The target was a DUF2147 domain-containing protein from Pseudomonadota.

Target sequence: MIDCWTTTFAALGVAVMLVPMPAMSAEWTRDTRSGGQITRSVTKDGNIYSGQTTRVGPNGATYTSNSACRDGVVDRCGRSYSATGPDGRTYSGNTSTARGPHRVRSVGVHNGPGGKVGVVRRHWR

Starting minibinder sequence: MSKLIEELLEEAGNEGSKEKVDKILKKIEEKDGMSLEDVISIFEDYISVFSNLYDPEEDDPEDPEVELYIMLLKAVKMLKKYYGLPN

Predicted structure:
């Protein structure tokens, strides 16, 4: 396994030497208590964190999301997701979040099989 | 789906009073022609997809999508309690 990955890494590395590399990236996979799996990758470039998350449930549900956050006095994040249940029903959505020192606000638009499910606004103290 | 369904979700999901929930449900029936059972079905359809993906005891409750899922669970439980429906 390691020899196979080493060869692939070396070949890809040479192909991109003239392009600035991202500052940092990492990927990890975790089994969930219910028997599913989460895979997440994160890339940091300056004060921008970008992420992708994939979940697979024990009964075949799937989830994928992409997010980006800008660190600051108020952290601002956007995320889009798509989720499909075991029977093929699909939900998707977009969420914007602003996290300040004492207050968090978020707005999400969520869609289901019959169209828009709702717009959810969240406000923590 | 209307802003009234959002209001109902937030009120019931945040343990709002039955009086406030009653007012919102009446408006939903008047404007959208939807019964309590229709709204619960919408919430339960969403819950059924995410119950295979999320675990309220394991996942971060500050994640907006996990929080939405938890709020839907709470809203359905509260609506069934207020109106004497089986779990």
């Amino acid at each position: 396994m390691i020899d196979c990955w080493t060869t692939t890494f070396a070949a890809l590395g040479v192909a991109v030497m003239l392009v600035p590399m991202p500052a940092m990236s990492a990927e990890w996979t975790r089994d969930t208590r219910s028997g599913g799996q989460i895979t997440r990758s994160v890339t940091k470039d300056g004060n921008i964190y970008s992420g992708q998350t994939t979940r697979v449930g024990p009964n075949g549900a799937t989830y994928t999301s992409n997010s980006a956050c800008r660190d600051g006095v108020v952290d601002r994040c956007g995320r889009s997701y798509s989720a499909t249940g075991p029977d093929g029903r699909t939900y998707s959505g977009n969420t914007s979040t602003a996290r300040g020192p004492h207050r968090v606000r978020s707005v999400g638009v969520h869609n289901g099989p019959g169209g828009k499910v709702g717009v959810v606004r969240r406000h923590w103290r | 789906m209307s802003k009234l369904i959002e209001e109902l979700l937030e009120e019931a999901g945040n343990e709002g009073s039955k009086e406030k929930v009653d007012k919102i449900l009446k408006k939903i029936e008047e404007k959208d022609g939807m019964s309590l059972e229709d709204v619960i079905s919408i919430f339960e359809d969403y819950i059924s997809v995410f119950s295979n993906l999320y675990d309220p005891e394991e996942d971060d409750p500050e994640d907006p999508e996990v929080e939405l899922y938890i709020m839907l669970l709470k809203a359905v439980k509260m609506l069934k309690k207020y109106y004497g429906l089986p779990n």

All structures and binding outcomes here were computed rather than measured, and experiments might show something different.

## Variant 1: Tyr54→Glu

For Tyr54→Glu in the binder, the predicted outcome was a loss of affinity relative to the starting design, which remained the baseline. Tyr54, in the loop after helix 3, had rested against the target's Arg55. Glutamate could in principle pair with that arginine, but the complex was no longer modelled reliably, suggesting that charge was a poor substitute for the ring.

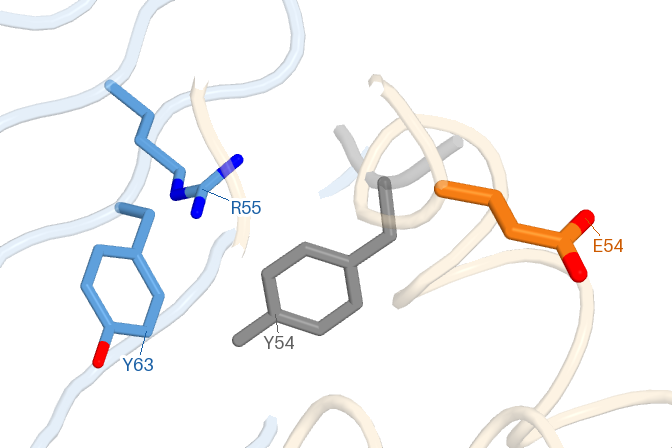
Tyr54→Glu laid onto the earlier design's pose, with the old side chain in gray, the new one in orange and target Arg55 and Tyr63 in blue. These views use one predicted model apiece and draw its polar contacts as dashes; the description keeps to bonds found in a majority of the models.

## Variant 2: Leu53→Tyr and Leu68→Ile

According to the prediction, Leu53→Tyr with Leu68→Ile made the binder worse at holding the target. In the baseline, Leu53 on helix 3 sat among target Arg55, Ala61, Thr62 and Tyr63, while Leu68 on helix 4 touched target His110 and Val120. A buried hydroxyl or a β-branched side chain in a helix could each be costly, but the variant gave no dependable structure, and neither substitution was kept.

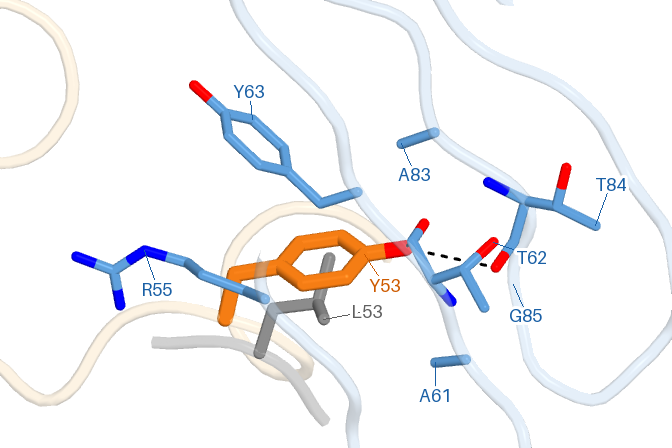
Leu53→Tyr among target Arg55, Ala61, Thr62, Tyr63 and Ala83.

## Variant 3: Tyr46→Val and Glu62→Gln

When the binder carried Tyr46→Val and Glu62→Gln, its computed affinity fell. Tyr46 on helix 3 had lain against target Tyr91, His110 and Val117 and hydrogen-bonded to target Tyr81, while the loop residue Glu62 formed a salt bridge with target Arg99. The variant could not be placed with confidence and was dropped. Losing the ring, the charge or both may have been responsible.

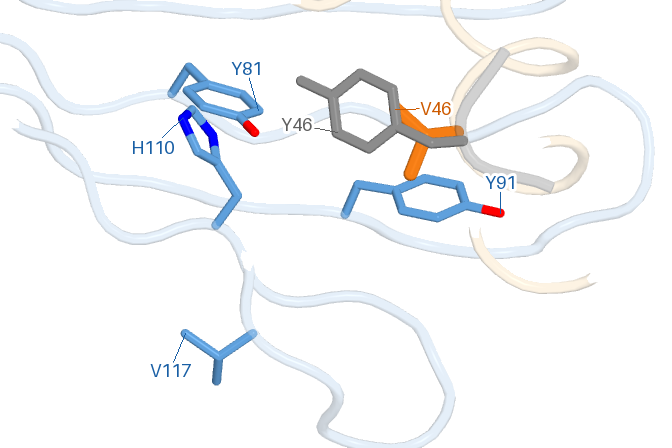
Tyr46→Val beside target Tyr81, Tyr91, His110 and Val117.

## Variant 4: Glu65→Asp

Bearing Glu65→Asp, the binder was predicted to bind less strongly, so the baseline stood. Glu65 had reached from helix 4 to pair with target Arg79, hydrogen-bond to target Tyr63 and lie against both that ring and target Tyr81. No reliable pose emerged with aspartate, which keeps the charge but is one methylene shorter. Reach therefore seemed to matter.

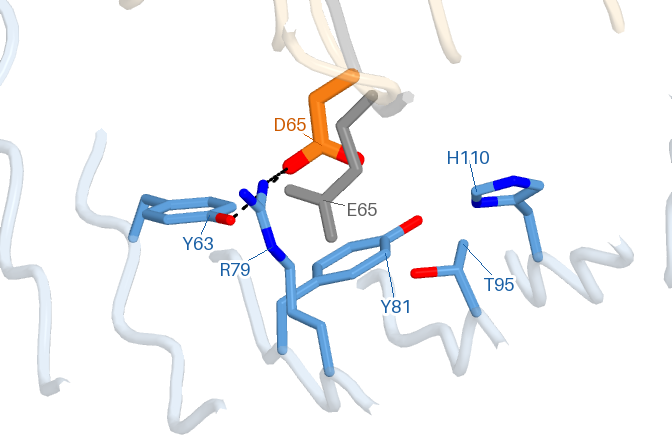
Glu65→Asp with target Tyr63, Arg79 and Tyr81.

## Variant 5: Asp55→Lys

For Asp55→Lys, the modelled result was lower affinity, and the substitution was set aside. Asp55, in the binder's loop, had formed a salt bridge with target Arg33. Lysine would put a positive charge beside that arginine, making repulsion a plausible cause, although the variant's structure was too uncertain to show it.

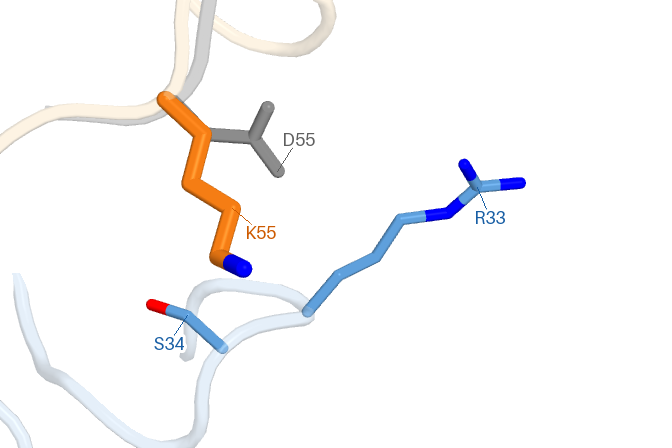
Asp55→Lys near target Arg33 and Ser34.

## Variant 6: Glu65→Tyr

The prediction had Glu65→Tyr weakening the binder's hold, and glutamate stayed. A ring might seem at home beside target Tyr63 and Tyr81, but it could not replace the salt bridge to target Arg79, and no convincing complex was obtained. Together with the aspartate result, this suggested that the position needed both the charge and the length of glutamate.

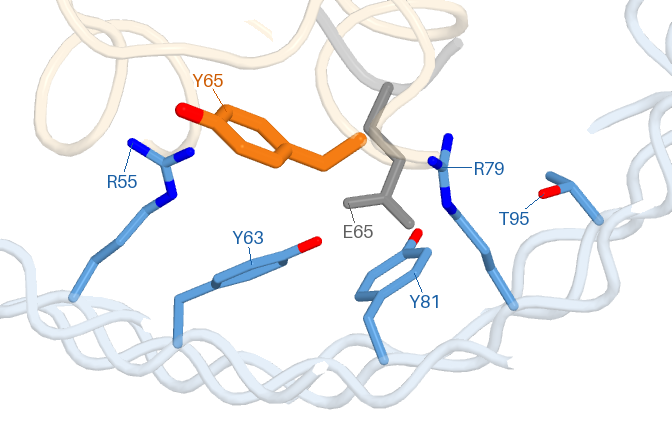
Glu65→Tyr with target Arg55, Tyr63, Arg79, Tyr81 and Thr95.

## Variant 7: Asp55→Trp

With Asp55→Trp in place, predicted affinity held about steady, and the baseline was unchanged. Tryptophan gave up the bridge to target Arg33 and found no lasting contact of its own. Other contacts also lapsed, including the hydrogen bond from binder Tyr46 to target Tyr81. The bridge thus looked dispensable, and the earlier penalty for lysine more likely came from adding positive charge.

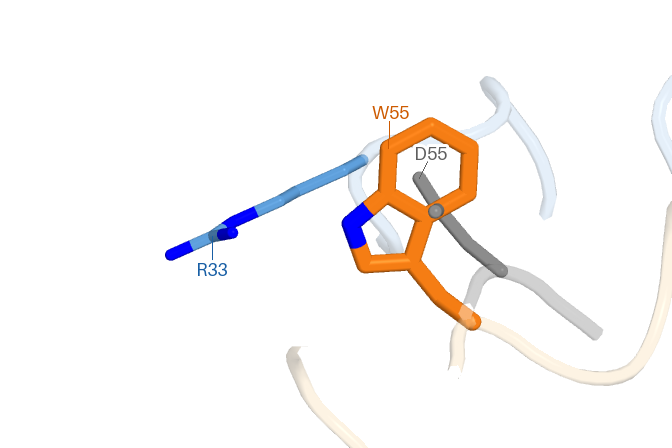
Asp55→Trp near target Arg33.

## Variant 8: Glu6→Trp and Pro64→Glu

Carrying Glu6→Trp and Pro64→Glu, the binder was expected to bind more weakly, and neither went forward. Glu6 on helix 1 had lain along target Gly118 and Val119, and Pro64, at the start of helix 4, against target Thr95. Tryptophan may have crowded the target strand, or losing proline may have loosened the helix entrance. Without a trustworthy pose or single substitutions, these could not be distinguished.

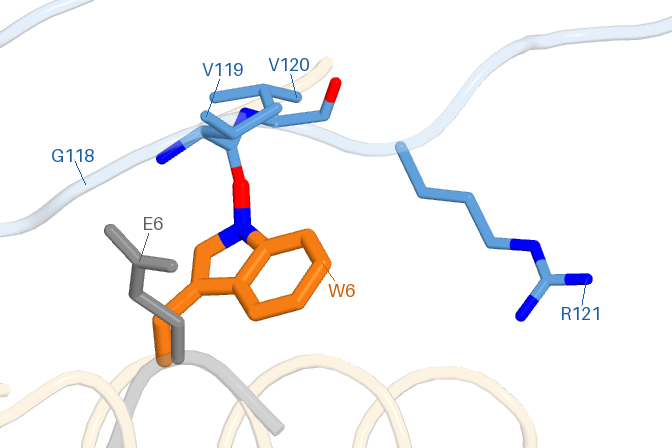
Glu6→Trp alongside target Gly118, Val119, Val120 and Arg121.

## Variant 9: Leu53→Met and Glu67→Arg

For Leu53→Met with Glu67→Arg, the computed outcome was a drop in affinity, and the pair was discarded. Methionine offered a more flexible chain to the patch around target Ala61 and Tyr63, while arginine reversed a helix 4 charge that had paired with target Arg122. Either could have hurt, and the binder's placement was too doubtful to say which.

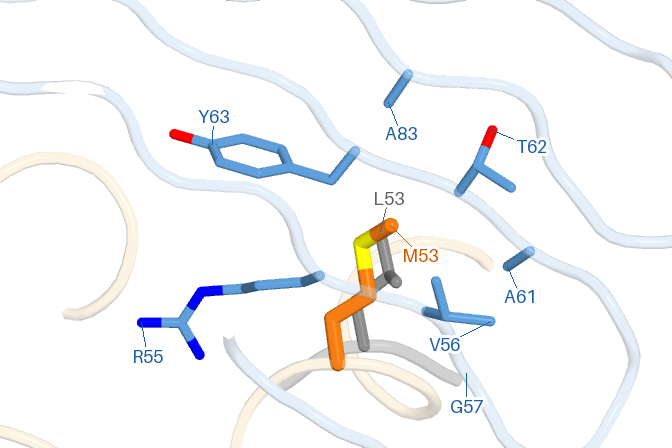
Leu53→Met among target Arg55, Ala61, Thr62, Tyr63 and Ala83.

## Variant 10: Leu53→Ser

By the prediction, Leu53→Ser left the binder less able to hold the target, so the baseline remained. Serine is small and polar, and could hardly cover the surface that leucine had buried across target Arg55, Ala61, Thr62 and Tyr63. No well-defined complex resulted, but this single substitution pointed to a need for nonpolar bulk.

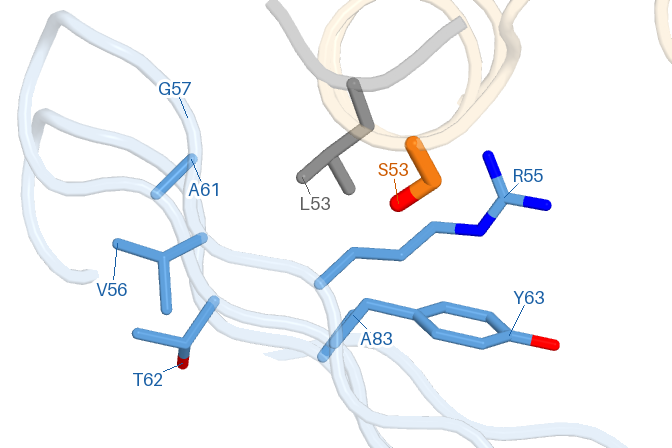
Leu53→Ser with target Arg55, Ala61, Thr62, Tyr63 and Ala83.

## Variant 11: Tyr46→Leu and Asn52→Leu

When Tyr46→Leu and Asn52→Leu were both placed on helix 3, modelled affinity declined, and neither was retained. Asn52 had nestled against target Gly57, Pro58 and Asn59 and hydrogen-bonded to the backbone of target Ala61. Leucine could supply neither its amide nor the ring that Tyr46 had laid against target Tyr91. Either loss might explain the result, though the new contacts could not be established.

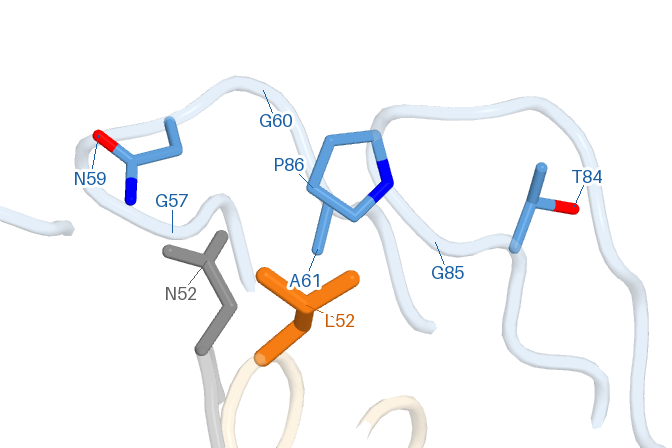
Asn52→Leu laid onto the earlier design's pose, near target Gly57, Asn59, Ala61 and Pro86.

## Variant 12: Tyr54→Phe

Bearing Tyr54→Phe, the binder was predicted to bind more strongly, and this became the baseline. Phenylalanine kept the contact with target Arg55 and added one with target Tyr63, perhaps because the ring settled more easily without its hydroxyl. Since glutamate had fared worse here, the nonpolar ring appeared to be the useful part.

Nearby, binder Asp59 gained a salt bridge to target Arg30, and binder Pro64 met target Arg79. These gains apparently outweighed the contacts that binder Tyr46, Phe50 and Leu68 lost with target Tyr81, Ala83 and Val120, respectively.

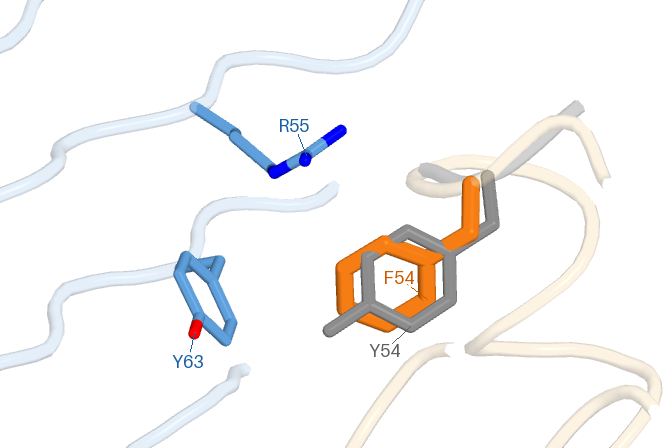
Tyr54→Phe beside target Arg55 and Tyr63.

## Variant 13: Met1→Glu

For Met1→Glu, the predicted outcome was essentially no change in affinity, and methionine was retained. In the Phe54 baseline, Met1 leaned on target Lys116. Glutamate only grazed that lysine despite its complementary charge, possibly because a mobile, solvated chain end gains little from ion pairing.

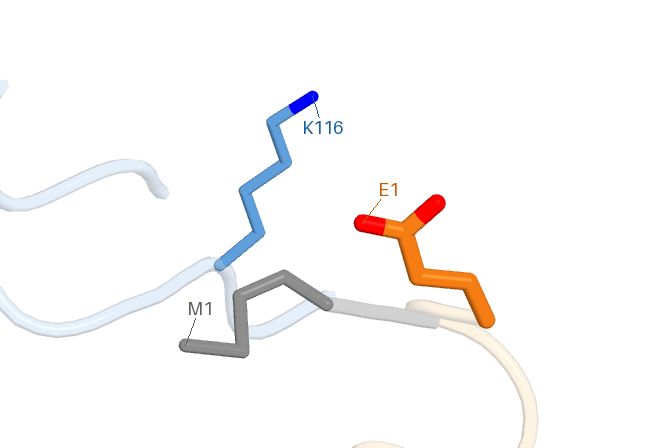
Met1→Glu near target Lys116, with the old binder laid onto the new pose.

## Variant 14: Gly13→Arg

According to the prediction, Gly13→Arg improved the binder's hold, and it joined Phe54 in the baseline. Neither residue at this helix 1 position made a persistent contact with the target, and the only other difference was that binder Glu58 stopped touching target Thr32. The contacts did not explain the gain. Replacing glycine often stabilizes a helix, but that remained conjecture here.

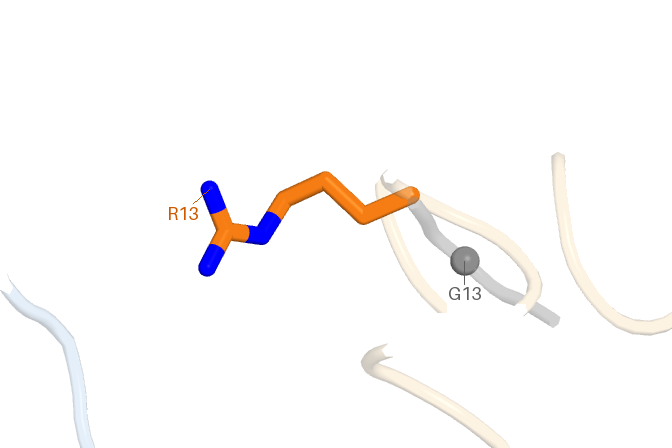
Gly13→Arg, with no target residue close enough to be drawn.

## Variant 15: Asp63→Glu

With the binder carrying Asp63→Glu, expected affinity stayed about level, and aspartate was kept. This loop residue already paired with target Arg79, and the longer glutamate reached target Arg55 as well. The added bridge may have been worth little because that arginine already had an acidic partner in binder Asp59.

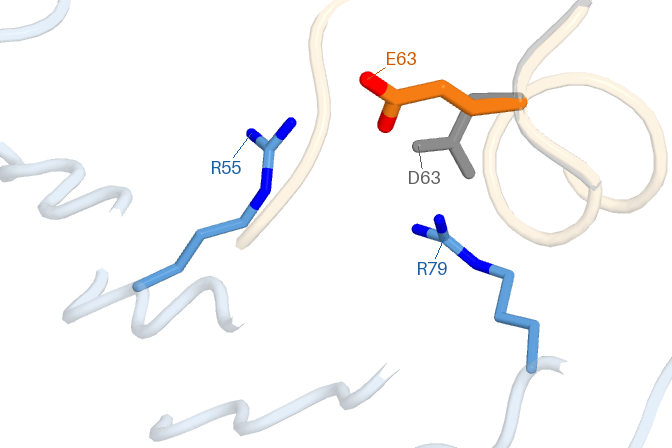
Asp63→Glu with target Arg55 and Arg79.

## Variant 16: Val49→Glu

Bearing Val49→Glu, the binder was predicted to bind far less strongly, so valine stayed. Val49 on helix 3 had fitted against target Gly85 and Tyr91, and the variant yielded no credible bound arrangement. Forcing a longer, charged side chain into that close contact probably cost both packing and the hydration of the carboxylate.

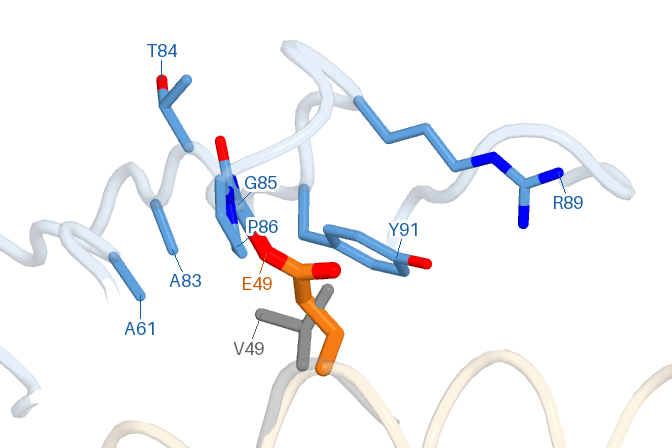
Val49→Glu among target Ala83, Gly85, Pro86, Arg89 and Tyr91.

## Variant 17: Asp45→Leu

For Asp45→Leu, computed affinity was about the same, and the substitution was not adopted. Leucine on helix 3 traded a salt bridge with target Arg89 for packing against it, while the backbone hydrogen bond to target Tyr91 survived. Binder Tyr46 lost its hydrogen bond to the backbone of target His110 and its contact with target Asn111. Nonpolar contact seemed to compensate roughly for what was lost.

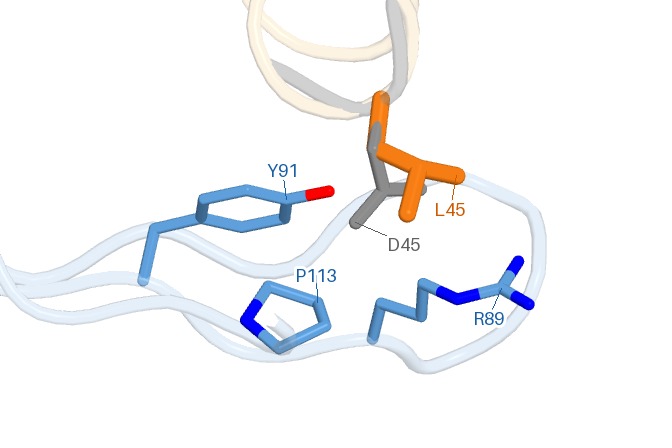
Asp45→Leu near target Arg89, Tyr91 and Pro113.

## Variant 18: Ile42→Leu and Leu53→Phe

In the prediction, Ile42→Leu with Leu53→Phe made the binder better at holding the target, and both helix 3 substitutions were kept. Leu42 extended the contact with target Gly114 to Gly115 and Val117. Phe53 preserved leucine's contacts, including the backbone hydrogen bond to target Arg55, and also reached target Ala83. Binder Asp45, Tyr46 and Phe50 gained packing, whereas Val49, Asn52 and Glu65 lost some. Fuller nonpolar coverage was a likely explanation, but neither substitution could be credited alone.

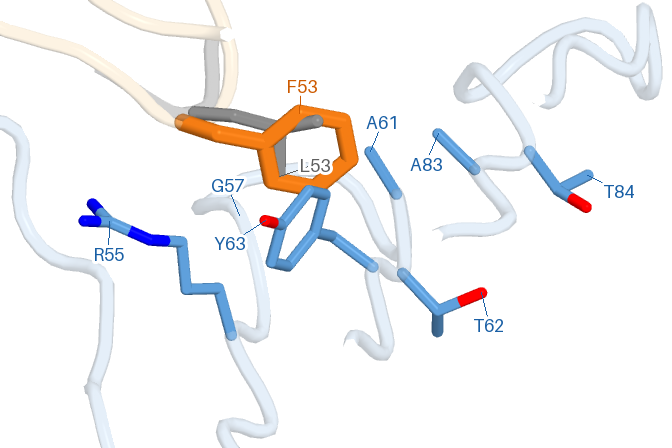
Leu53→Phe among target Arg55, Ala61, Thr62, Tyr63 and Ala83.

## The overall result and the target's preferences

Variant 18 was the best design, combining Gly13→Arg, Ile42→Leu, Leu53→Phe and Tyr54→Phe. Its predicted binding was far better than that of the start, and its interface was modelled with confidence.

Final sequence: MSKLIEELLEEARNEGSKEKVDKILKKIEEKDGMSLEDVISLFEDYISVFSNFFDPEEDDPEDPEVELYIMLLKAVKMLKKYYGLPN

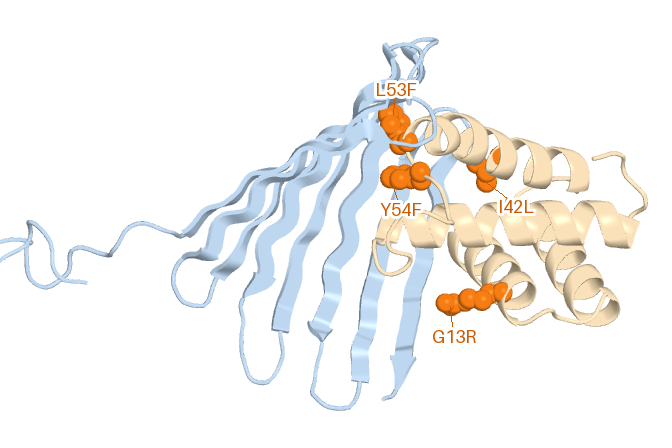
The whole final complex, with the target in pale blue, the binder in pale orange and the side chains that differ from the start as orange spheres.

The predictions favored a nonpolar binder face laid across the target's strands. That meant phenylalanine at binder position 54 against target Arg55 and Tyr63, a bulky hydrophobic residue at 53, and a compact one at 49 against target Tyr91. Phe53 did well alongside Leu42, whereas tyrosine and methionine at 53 appeared only in pairs that fared worse. Keeping binder Tyr46 also looked prudent, though it was never replaced alone.

Around this face, the predictions favored acidic residues opposite the target's arginines, most clearly a full-length glutamate at binder position 65 for target Arg79 and Tyr63. Binder positions 1, 45, 55 and 63 each tolerated a substitution, and Arg13 helped without an evident interface role. The changes to avoid were glutamate at 49 or 54, a small polar residue at 53, a shorter or aromatic side chain at 65, and positive charge at 55 beside target Arg33.